# Shaping a minibinder against a PaaI family thioesterase

The target is a PaaI family thioesterase from *Massilicoli timonensis*.

Target sequence: MNTEQIMERINSSPYLKENHLQVEMMQEKEAIASIIIDDNILNPHGYAHGGAIYSVADLAAGAACCYGGRSVVTLNGSINYIKAGSGFKLLAHAEVISKGGHTAVIGVRITNEKEILIAQATFTMYFVDQDRYDVKR

Starting binder: MKKLKVTSIEDPDNVIIVYVEDKPRISSSKDGKYLSISYKNKETGRLKALVYDQDNPKDKVEVEVEDAN

Predicted structure:
Amino acid sequence: MNTEQIMERINSSPYLKENHLQVEMMQEKEAIASIIIDDNILNPHGYAHGGAIYSVADLAAGAACCYGGRSVVTLNGSINYIKAGSGFKLLAHAEVISKGGHTAVIGVRITNEKEILIAQATFTMYFVDQDRYDVKR
Amino acid sequence: MKKLKVTSIEDPDNVIIVYVEDKPRISSSKDGKYLSISYKNKETGRLKALVYDQDNPKDKVEVEVEDAN
Repeated sequence: MNTEQIMERINSSPYLKENHLQVEMMQEKEAIASIIIDDNILNPHGYAHGGAIYSVADLAAGAACCYGGRSVVTLNGSINYIKAGSGFKLLAHAEVISKGGHTAVIGVRITNEKEILIAQATFTMYFVDQDRYDVKR
Repeated sequence: MKKLKVTSIEDPDNVIIVYVEDKPRISSSKDGKYLSISYKNKETGRLKALVYDQDNPKDKVEVEVEDAN
């Protein structure tokens, strides 16, 4: 499965479509994801909800690990919200900091279209072995 | 290899030229207000995403993609 096929598969999921989330680009150990700031994700103050910011960060972290078609799940995510989520679009840029056989540590920066830093996050991702899933049944 | 050229409408001498690997992604928002560009920079090997507000004259751009031999 090539990179375009992997991105299409991820971006076709219902959660991403419903919330205007998408993977923009991905390569080995790096990915960019985006979310459109529209009315459905605003907090009571009129800025992007902290949960929406976390969602685009988590998507980017997962995409940075999925190069080559491996499956991942999130073990842990820690996020610092630095500025209010203003603007039209948030961009999450994920980079693999460290990768082991079963886990990876990912750093994520979240900016808006004006390159204002909105949030910064660290994720631990776990690689899921599909054969082991079948054994657990 | 492709050449991505981004030119300011208000200041045509303000031009960004980037050599990119593969095909860059270029899209517009449904209302045409925002132009998004995502690419892999040939020189740095890193991913980049840019967004331009086409309703703001100071931010409005034209985008061209050319083959670079």

All structures and binding changes here are computed from predicted interfaces, not measured.

## 1. S28R/S36T

Is S28R/S36T predicted to be a gain, a loss or neutral? A loss, so the starting design stays the current lead.

On the binder's fourth strand, Thr36 keeps serine's hydrogen bond to target Lys89, while position 28 makes no lasting contact either way. Binder Ser29 leaves target Phe88, though Val51 and Asp53 gain contacts. These small shifts do not clearly explain the drop.

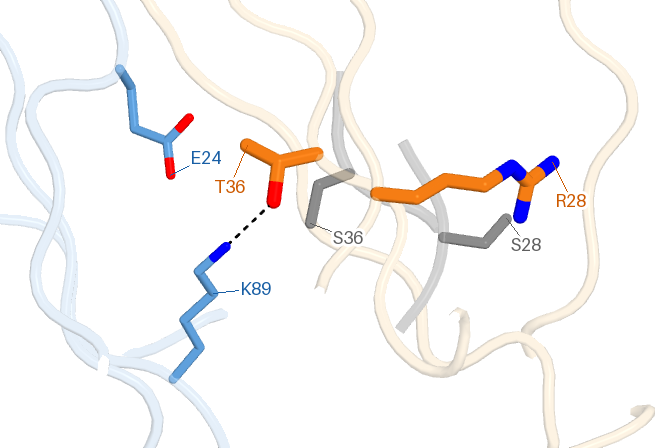
S36T and S28R with target Glu24 and Lys89, with old side chains gray, new ones orange and target residues blue. Dashes in these pictures mark polar contacts in a single prediction; a bond that most other predictions lack is treated as absent in the text.

## 2. K40S/V51W

Is K40S/V51W predicted to bind more tightly than the current lead? No, more weakly.

Ser40 still hydrogen-bonds to target Gln27 but lacks lysine's long chain to lie against it. On the fifth strand, Val51 touched only target Glu113, whereas tryptophan also reaches Lys89, Leu91 and Asn112. Touching more residues need not mean fitting better, though either substitution could be responsible.

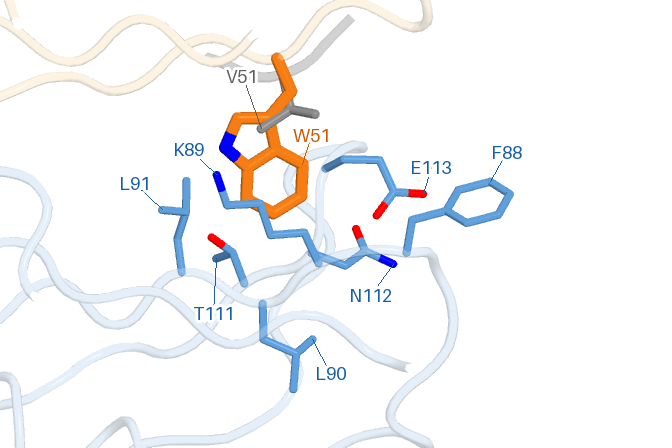
V51W amid target residues including Lys89, Leu91, Asn112 and Glu113.

## 3. Y39W/K48E

Can we order Y39W/K48E without worrying about binding? No, it is predicted to drop.

Either ring at position 39 only grazes target Met25. Glu48 gives up lysine's salt bridge to target Glu115, plausibly a poor trade beside an acid. Binder Ala49 also loses target Ile32 and Leu91, so charge may not be the whole story.

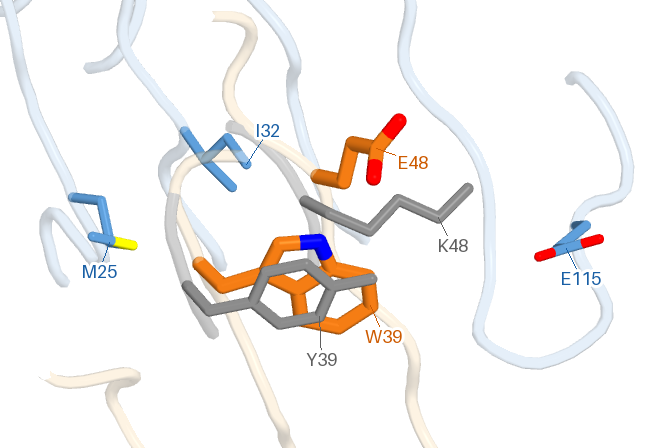
K48E and Y39W with target Met25, Ile32 and Glu115.

## 4. S29L/L50A

Does predicted binding survive S29L/L50A intact? Yes, about unchanged, and the current lead stays.

In a binder loop, Leu29 keeps serine's contact with target Phe88 and adds Lys89. Ala50 sheds only a marginal contact with target Glu115. Binder Lys48 loses its salt bridge, but new hydrogen bonds from Arg25 to target Gln22 and Ser38 to target Glu24 may compensate.

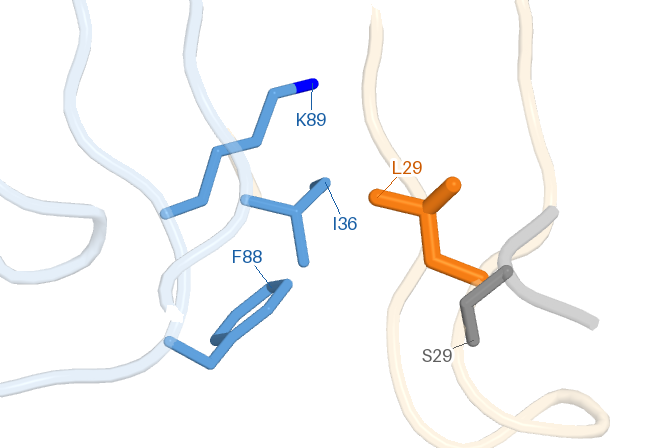
S29L with target Ile36, Phe88 and Lys89.

## 5. R46E/N69D

Where does R46E/N69D fall: gain, loss or neutral? It is a large predicted loss.

Arg46, on the fifth strand, formed salt bridges with target Glu30 and Glu95, while terminal Asn69 had no stable contact. The variant cannot be placed reliably on the target. Repulsion from an acid set between two acids is the likely cause.

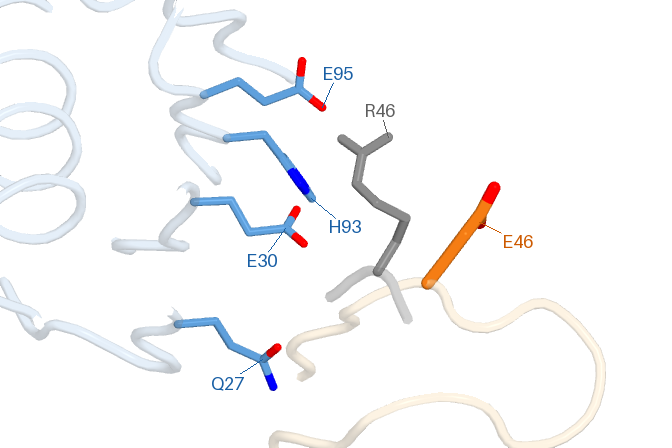
R46E with target Gln27, Glu30, His93 and Glu95.

## 6. S38A/V51A

Should S38A/V51A hold the target more tightly than the current lead? Yes, predicted binding improves, and it becomes the current lead.

Ala38 keeps serine's contact with target Met25 and adds Glu24. Ala51 trades target Glu113 for Phe88, which binder Asp53 now meets as Ser29 lets go. Small nonpolar side chains may let these two strands settle closer to the target, but neither substitution can take sole credit.

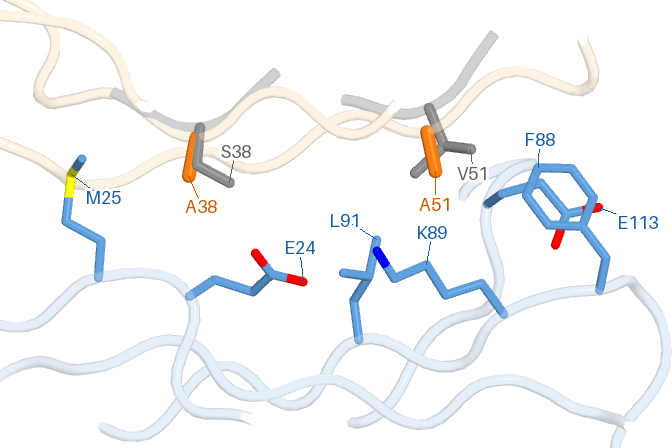
V51A and S38A with target residues including Glu24, Met25, Phe88 and Glu113.

## 7. R25Q/R46Y

Is R25Q/R46Y safe to order? No, predicted binding falls sharply.

In the current lead, Arg25 on the third strand pairs with target Glu24. Glutamine keeps only the contact with target Met25. Tyr46 loses the bridges to target Glu30 and Glu95, and binder Lys40 and Gly45 release target Gln27. Removing two positive charges from this acidic face probably costs too much.

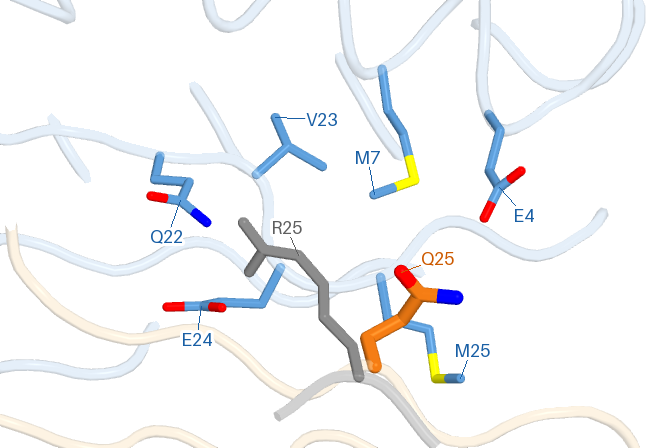
R25Q with target residues including Gln22, Glu24 and Met25.

## 8. R25Y/A38T

Does binding come through R25Y/A38T intact? No, it is predicted to weaken greatly.

Tyr25 merely brushes target Glu24 and Met25, without arginine's salt bridge. Thr38 touches those two residues just as alanine did, but with a branched, polar side chain. The ring may fit poorly or threonine may crowd the site; this pair cannot tell us which.

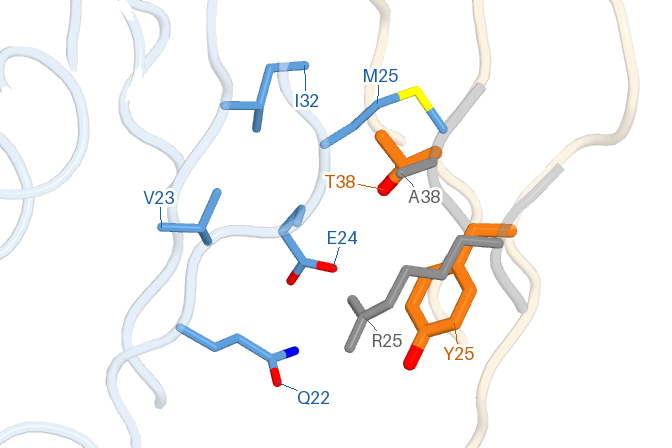
R25Y and A38T with target residues including Glu24, Met25 and Ile32.

## 9. R46E/V63I

Would you call R46E/V63I a gain, a loss or neutral? The prediction is a loss.

Position 63, on the sixth strand, stays off the interface. Glu46 loses target Glu30 and Glu95, while binder Lys40 switches from target Gln27 to a salt bridge with Glu30, and Gly45 also releases Gln27. Two losses with R46E, each beside a different noncontacting substitution, implicate the charge reversal.

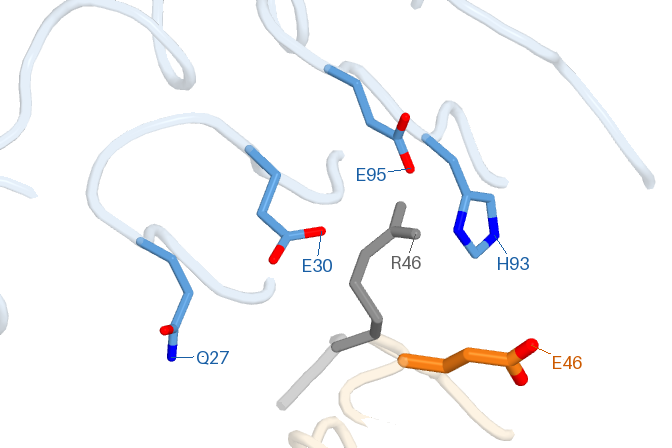
R46E beside target Gln27, Glu30, His93 and Glu95.

## 10. R25E/Y39W/L50M

Does R25E/Y39W/L50M bind more tightly than the current lead? No, it is predicted to bind far more weakly.

No dependable binding arrangement emerges. Tyr39 and Leu50 had only skimmed the target, so suspicion falls on Glu25, which replaces attraction to target Glu24 with likely repulsion. The other two could still disturb the binder's sheet.

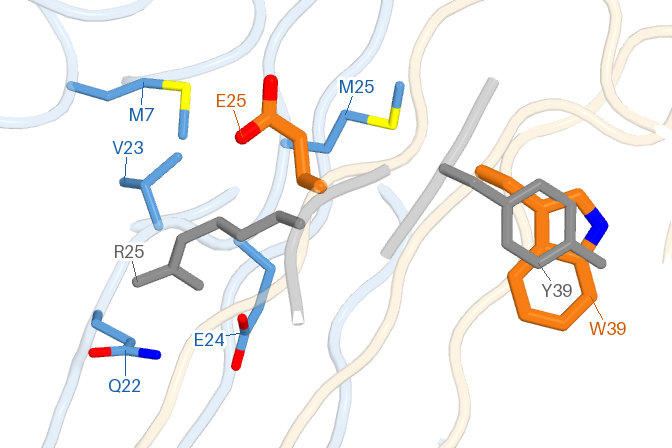
R25E and Y39W with target residues including Glu24 and Met25.

## 11. Y34A/A49W/A51K

Could we order Y34A/A49W/A51K and expect to keep binding? No, a steep drop is predicted.

Tyr34 and Ala51 rested against target Phe88, and Ala49 against target Ile32. The variant removes one ring and puts bulk where two methyl groups sat. Its placement is too uncertain to read contacts from, but disrupted hydrophobic packing is a reasonable guess.

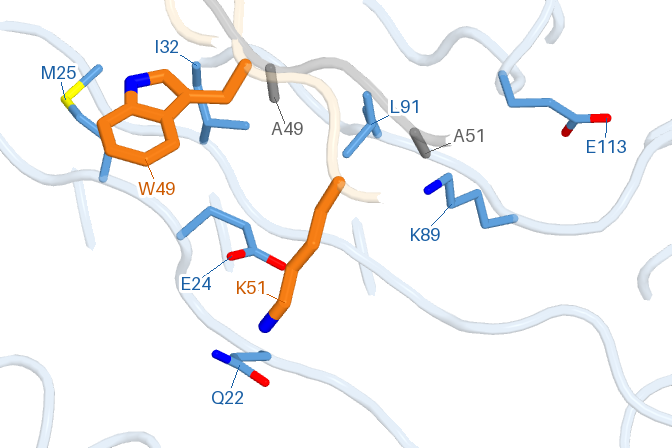
A49W and A51K with target residues including Ile32, Lys89 and Leu91.

## 12. R25H/Y34I

Does predicted binding withstand R25H/Y34I? Yes, it is about the same, and the current lead is kept.

His25 loses the salt bridge and only lightly touches target Glu24 and Met25. Ile34 keeps tyrosine's contact with target Phe88 and adds Ile36. Either that hydrophobic contact compensates, or the bridge matters less than earlier variants suggested. Position 34 apparently need not be aromatic.

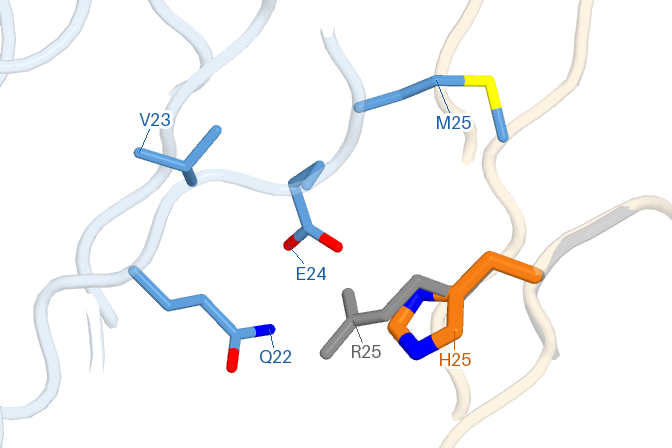
R25H with target Gln22, Val23, Glu24 and Met25.

## 13. K48F/D59A

Gain, loss or neutral for K48F/D59A? A large loss is predicted.

Phenylalanine cannot replace the salt bridge from Lys48 to target Glu115, while Asp59, in a loop, had only grazed target Phe88. The variant finds no reliable placement. Since S29L/L50A lost that bridge without penalty, the bulky ring or a disturbed loop may also contribute.

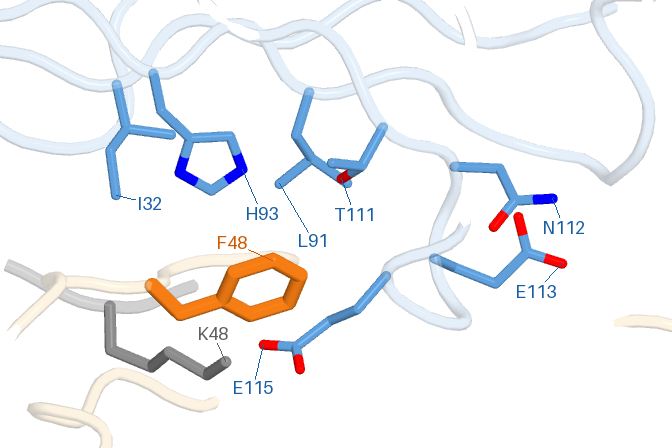
K48F with target residues including Ile32, His93 and Glu115.

## 14. K40S/R46Y/L47Y

Is tighter binding predicted for K40S/R46Y/L47Y than for the current lead? No, it is far weaker.

Leu47 nestled among target Met25, Met26, Gln27, Glu30, Ala31 and Ile32, with a backbone hydrogen bond to Glu30. Now the binder docks differently: neither new tyrosine holds the target, and Ser40 makes a backbone hydrogen bond to target Gln27. Tyrosine may overfill leucine's niche, but losing Arg46 and Lys40 could also explain the move.

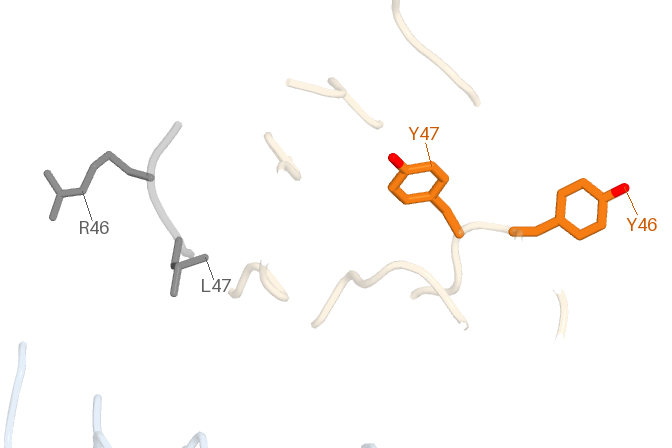
L47Y and R46Y, with the previous binder overlaid on the variant's pose and no target residue near enough to draw.

## 15. I17E/Y19E

Can I17E/Y19E be ordered without fear for binding? Yes, predicted binding holds steady, and the current lead stands.

Both positions lie on the second strand, with no lasting target contact before or after. Acids seem tolerable here, presumably because they stay clear of the target's glutamates.

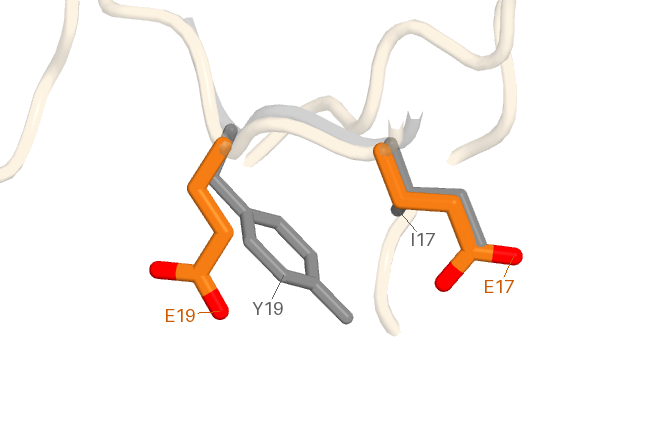
I17E and Y19E, with no target residue near enough to draw.

## 16. S28R/S36T/D55E

Does binding survive S28R/S36T/D55E? Yes, and it is predicted to improve, making this the current lead.

Thr36 keeps the hydrogen bond to target Lys89 and now lies against Glu24, perhaps through its extra methyl group. Binder Arg25 also settles against target Glu24, and Tyr34 reaches target Ile36. Positions 28 and 55 make no stable contact before or after. S28R/S36T fared worse on the starting design, so the two new alanines, D55E or both may make the difference.

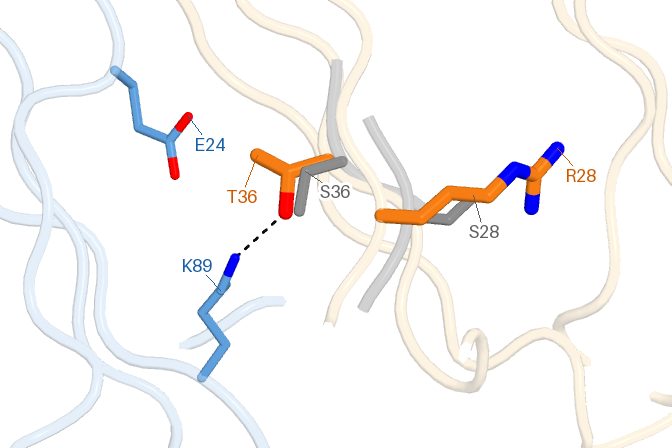
S36T and S28R beside target Glu24 and Lys89.

## 17. M1G/K5R

Should we label M1G/K5R a gain, a loss or neutral? A large predicted loss.

Neither the first residue nor position 5, on the first strand, holds the target before or after, yet the binder docks differently. The contacts offer no explanation.

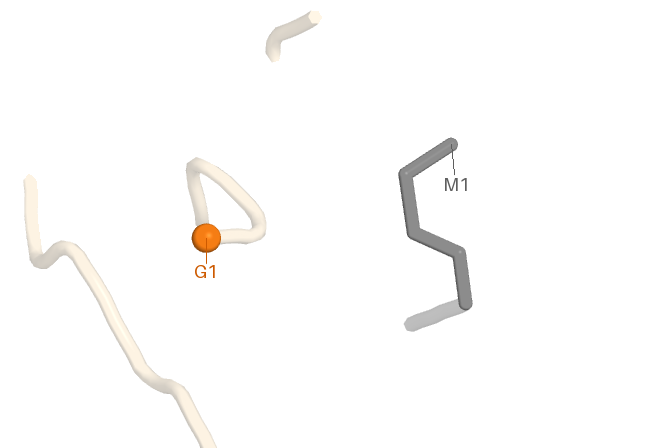
M1G, with the previous binder overlaid on the variant's pose and no target residue near enough to draw.

## 18. K5R/S8N/S27T

Does K5R/S8N/S27T grip more tightly than the current lead? No, predicted binding is essentially unchanged, so it is not adopted.

Positions 5 and 8 stay off the interface, and Thr27, like serine, only brushes target Gln22 and Glu24. Tolerance of K5R here hints that M1G caused the previous loss, without proving it.

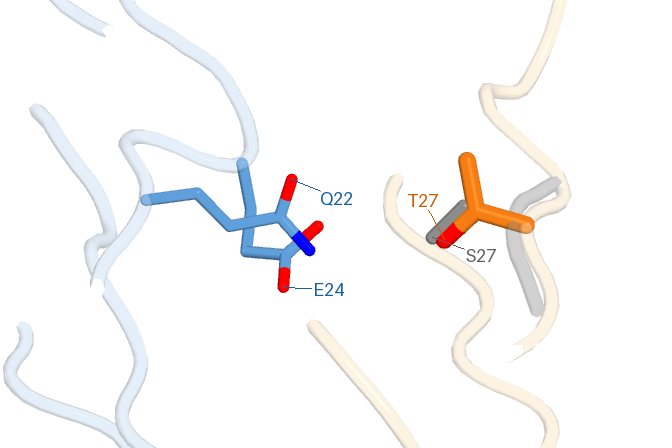
S27T with target Gln22 and Glu24.

## 19. R25Y/K40R

Can we order R25Y/K40R without risking binding? No, a large drop is predicted.

Tyr25 trades the salt bridge for hydrogen bonds to target Glu24 and touches Met25. Arg40 keeps the hydrogen bond to target Gln27, no longer lies against it, and bridges to Glu30. Meanwhile, binder Gly45 releases target Gln27, Ala38 leaves Glu24 and Arg46 sits less closely on Glu30. The new bonds may come at the expense of the existing fit.

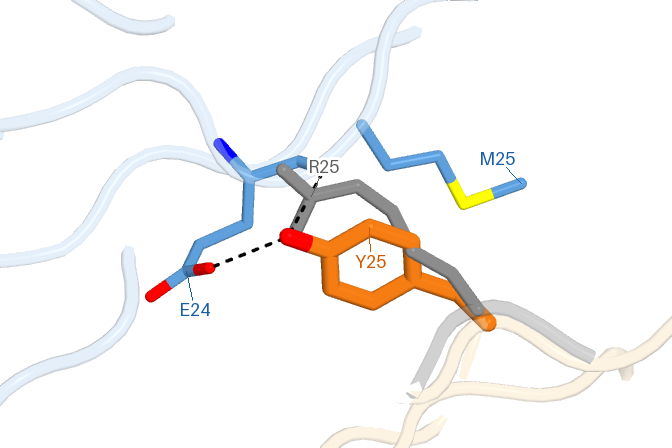
R25Y with target Glu24 and Met25, with the previous binder overlaid on the variant's pose.

## What the target wants

The best design is variant 16, carrying S28R/S36T/S38A/V51A/D55E. It has a confidently modelled interface and is predicted to bind far better than the start.

Final binder: MKKLKVTSIEDPDNVIIVYVEDKPRISRSKDGKYLTIAYKNKETGRLKALAYDQENPKDKVEVEVEDAN

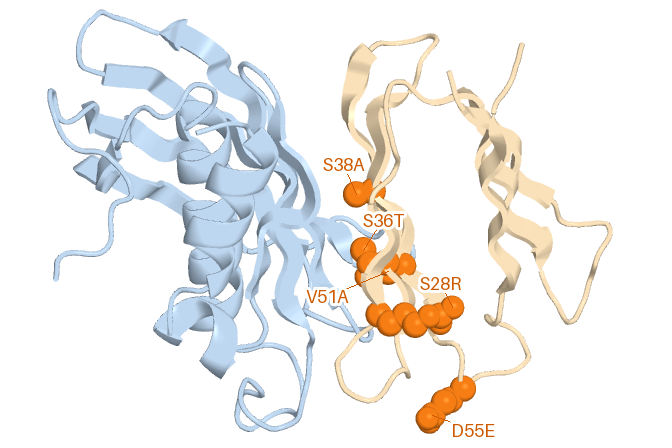
The final complex, with the target pale blue, the binder pale orange and side chains that differ from the start as orange spheres.

Since substitutions always came in groups, single-position preferences are inferences. The predictions favor positive side chains facing the target's acids, most clearly Arg46 at Glu30 and Glu95. They also favor Arg25 at Glu24 and Lys48 at Glu115, although each bridge was lost once without penalty. Binder Lys40 and the Gly45 backbone hold target Gln27.

They favor leucine at binder position 47, in the niche from target Met25 to Ile32, and small side chains nearby: Ala38 against Met25, Ala49 against Ile32 and Ala51 against Phe88. Position 34 suits tyrosine or isoleucine against target Phe88, which binder Asp53 also touches. Position 36 suits a small hydroxyl-bearing residue that bonds to target Lys89.

The predictions argue against acids at binder positions 25, 46 and 48, tyrosine at 25, 46 and 47, and bulky side chains at 48, 49 and 51.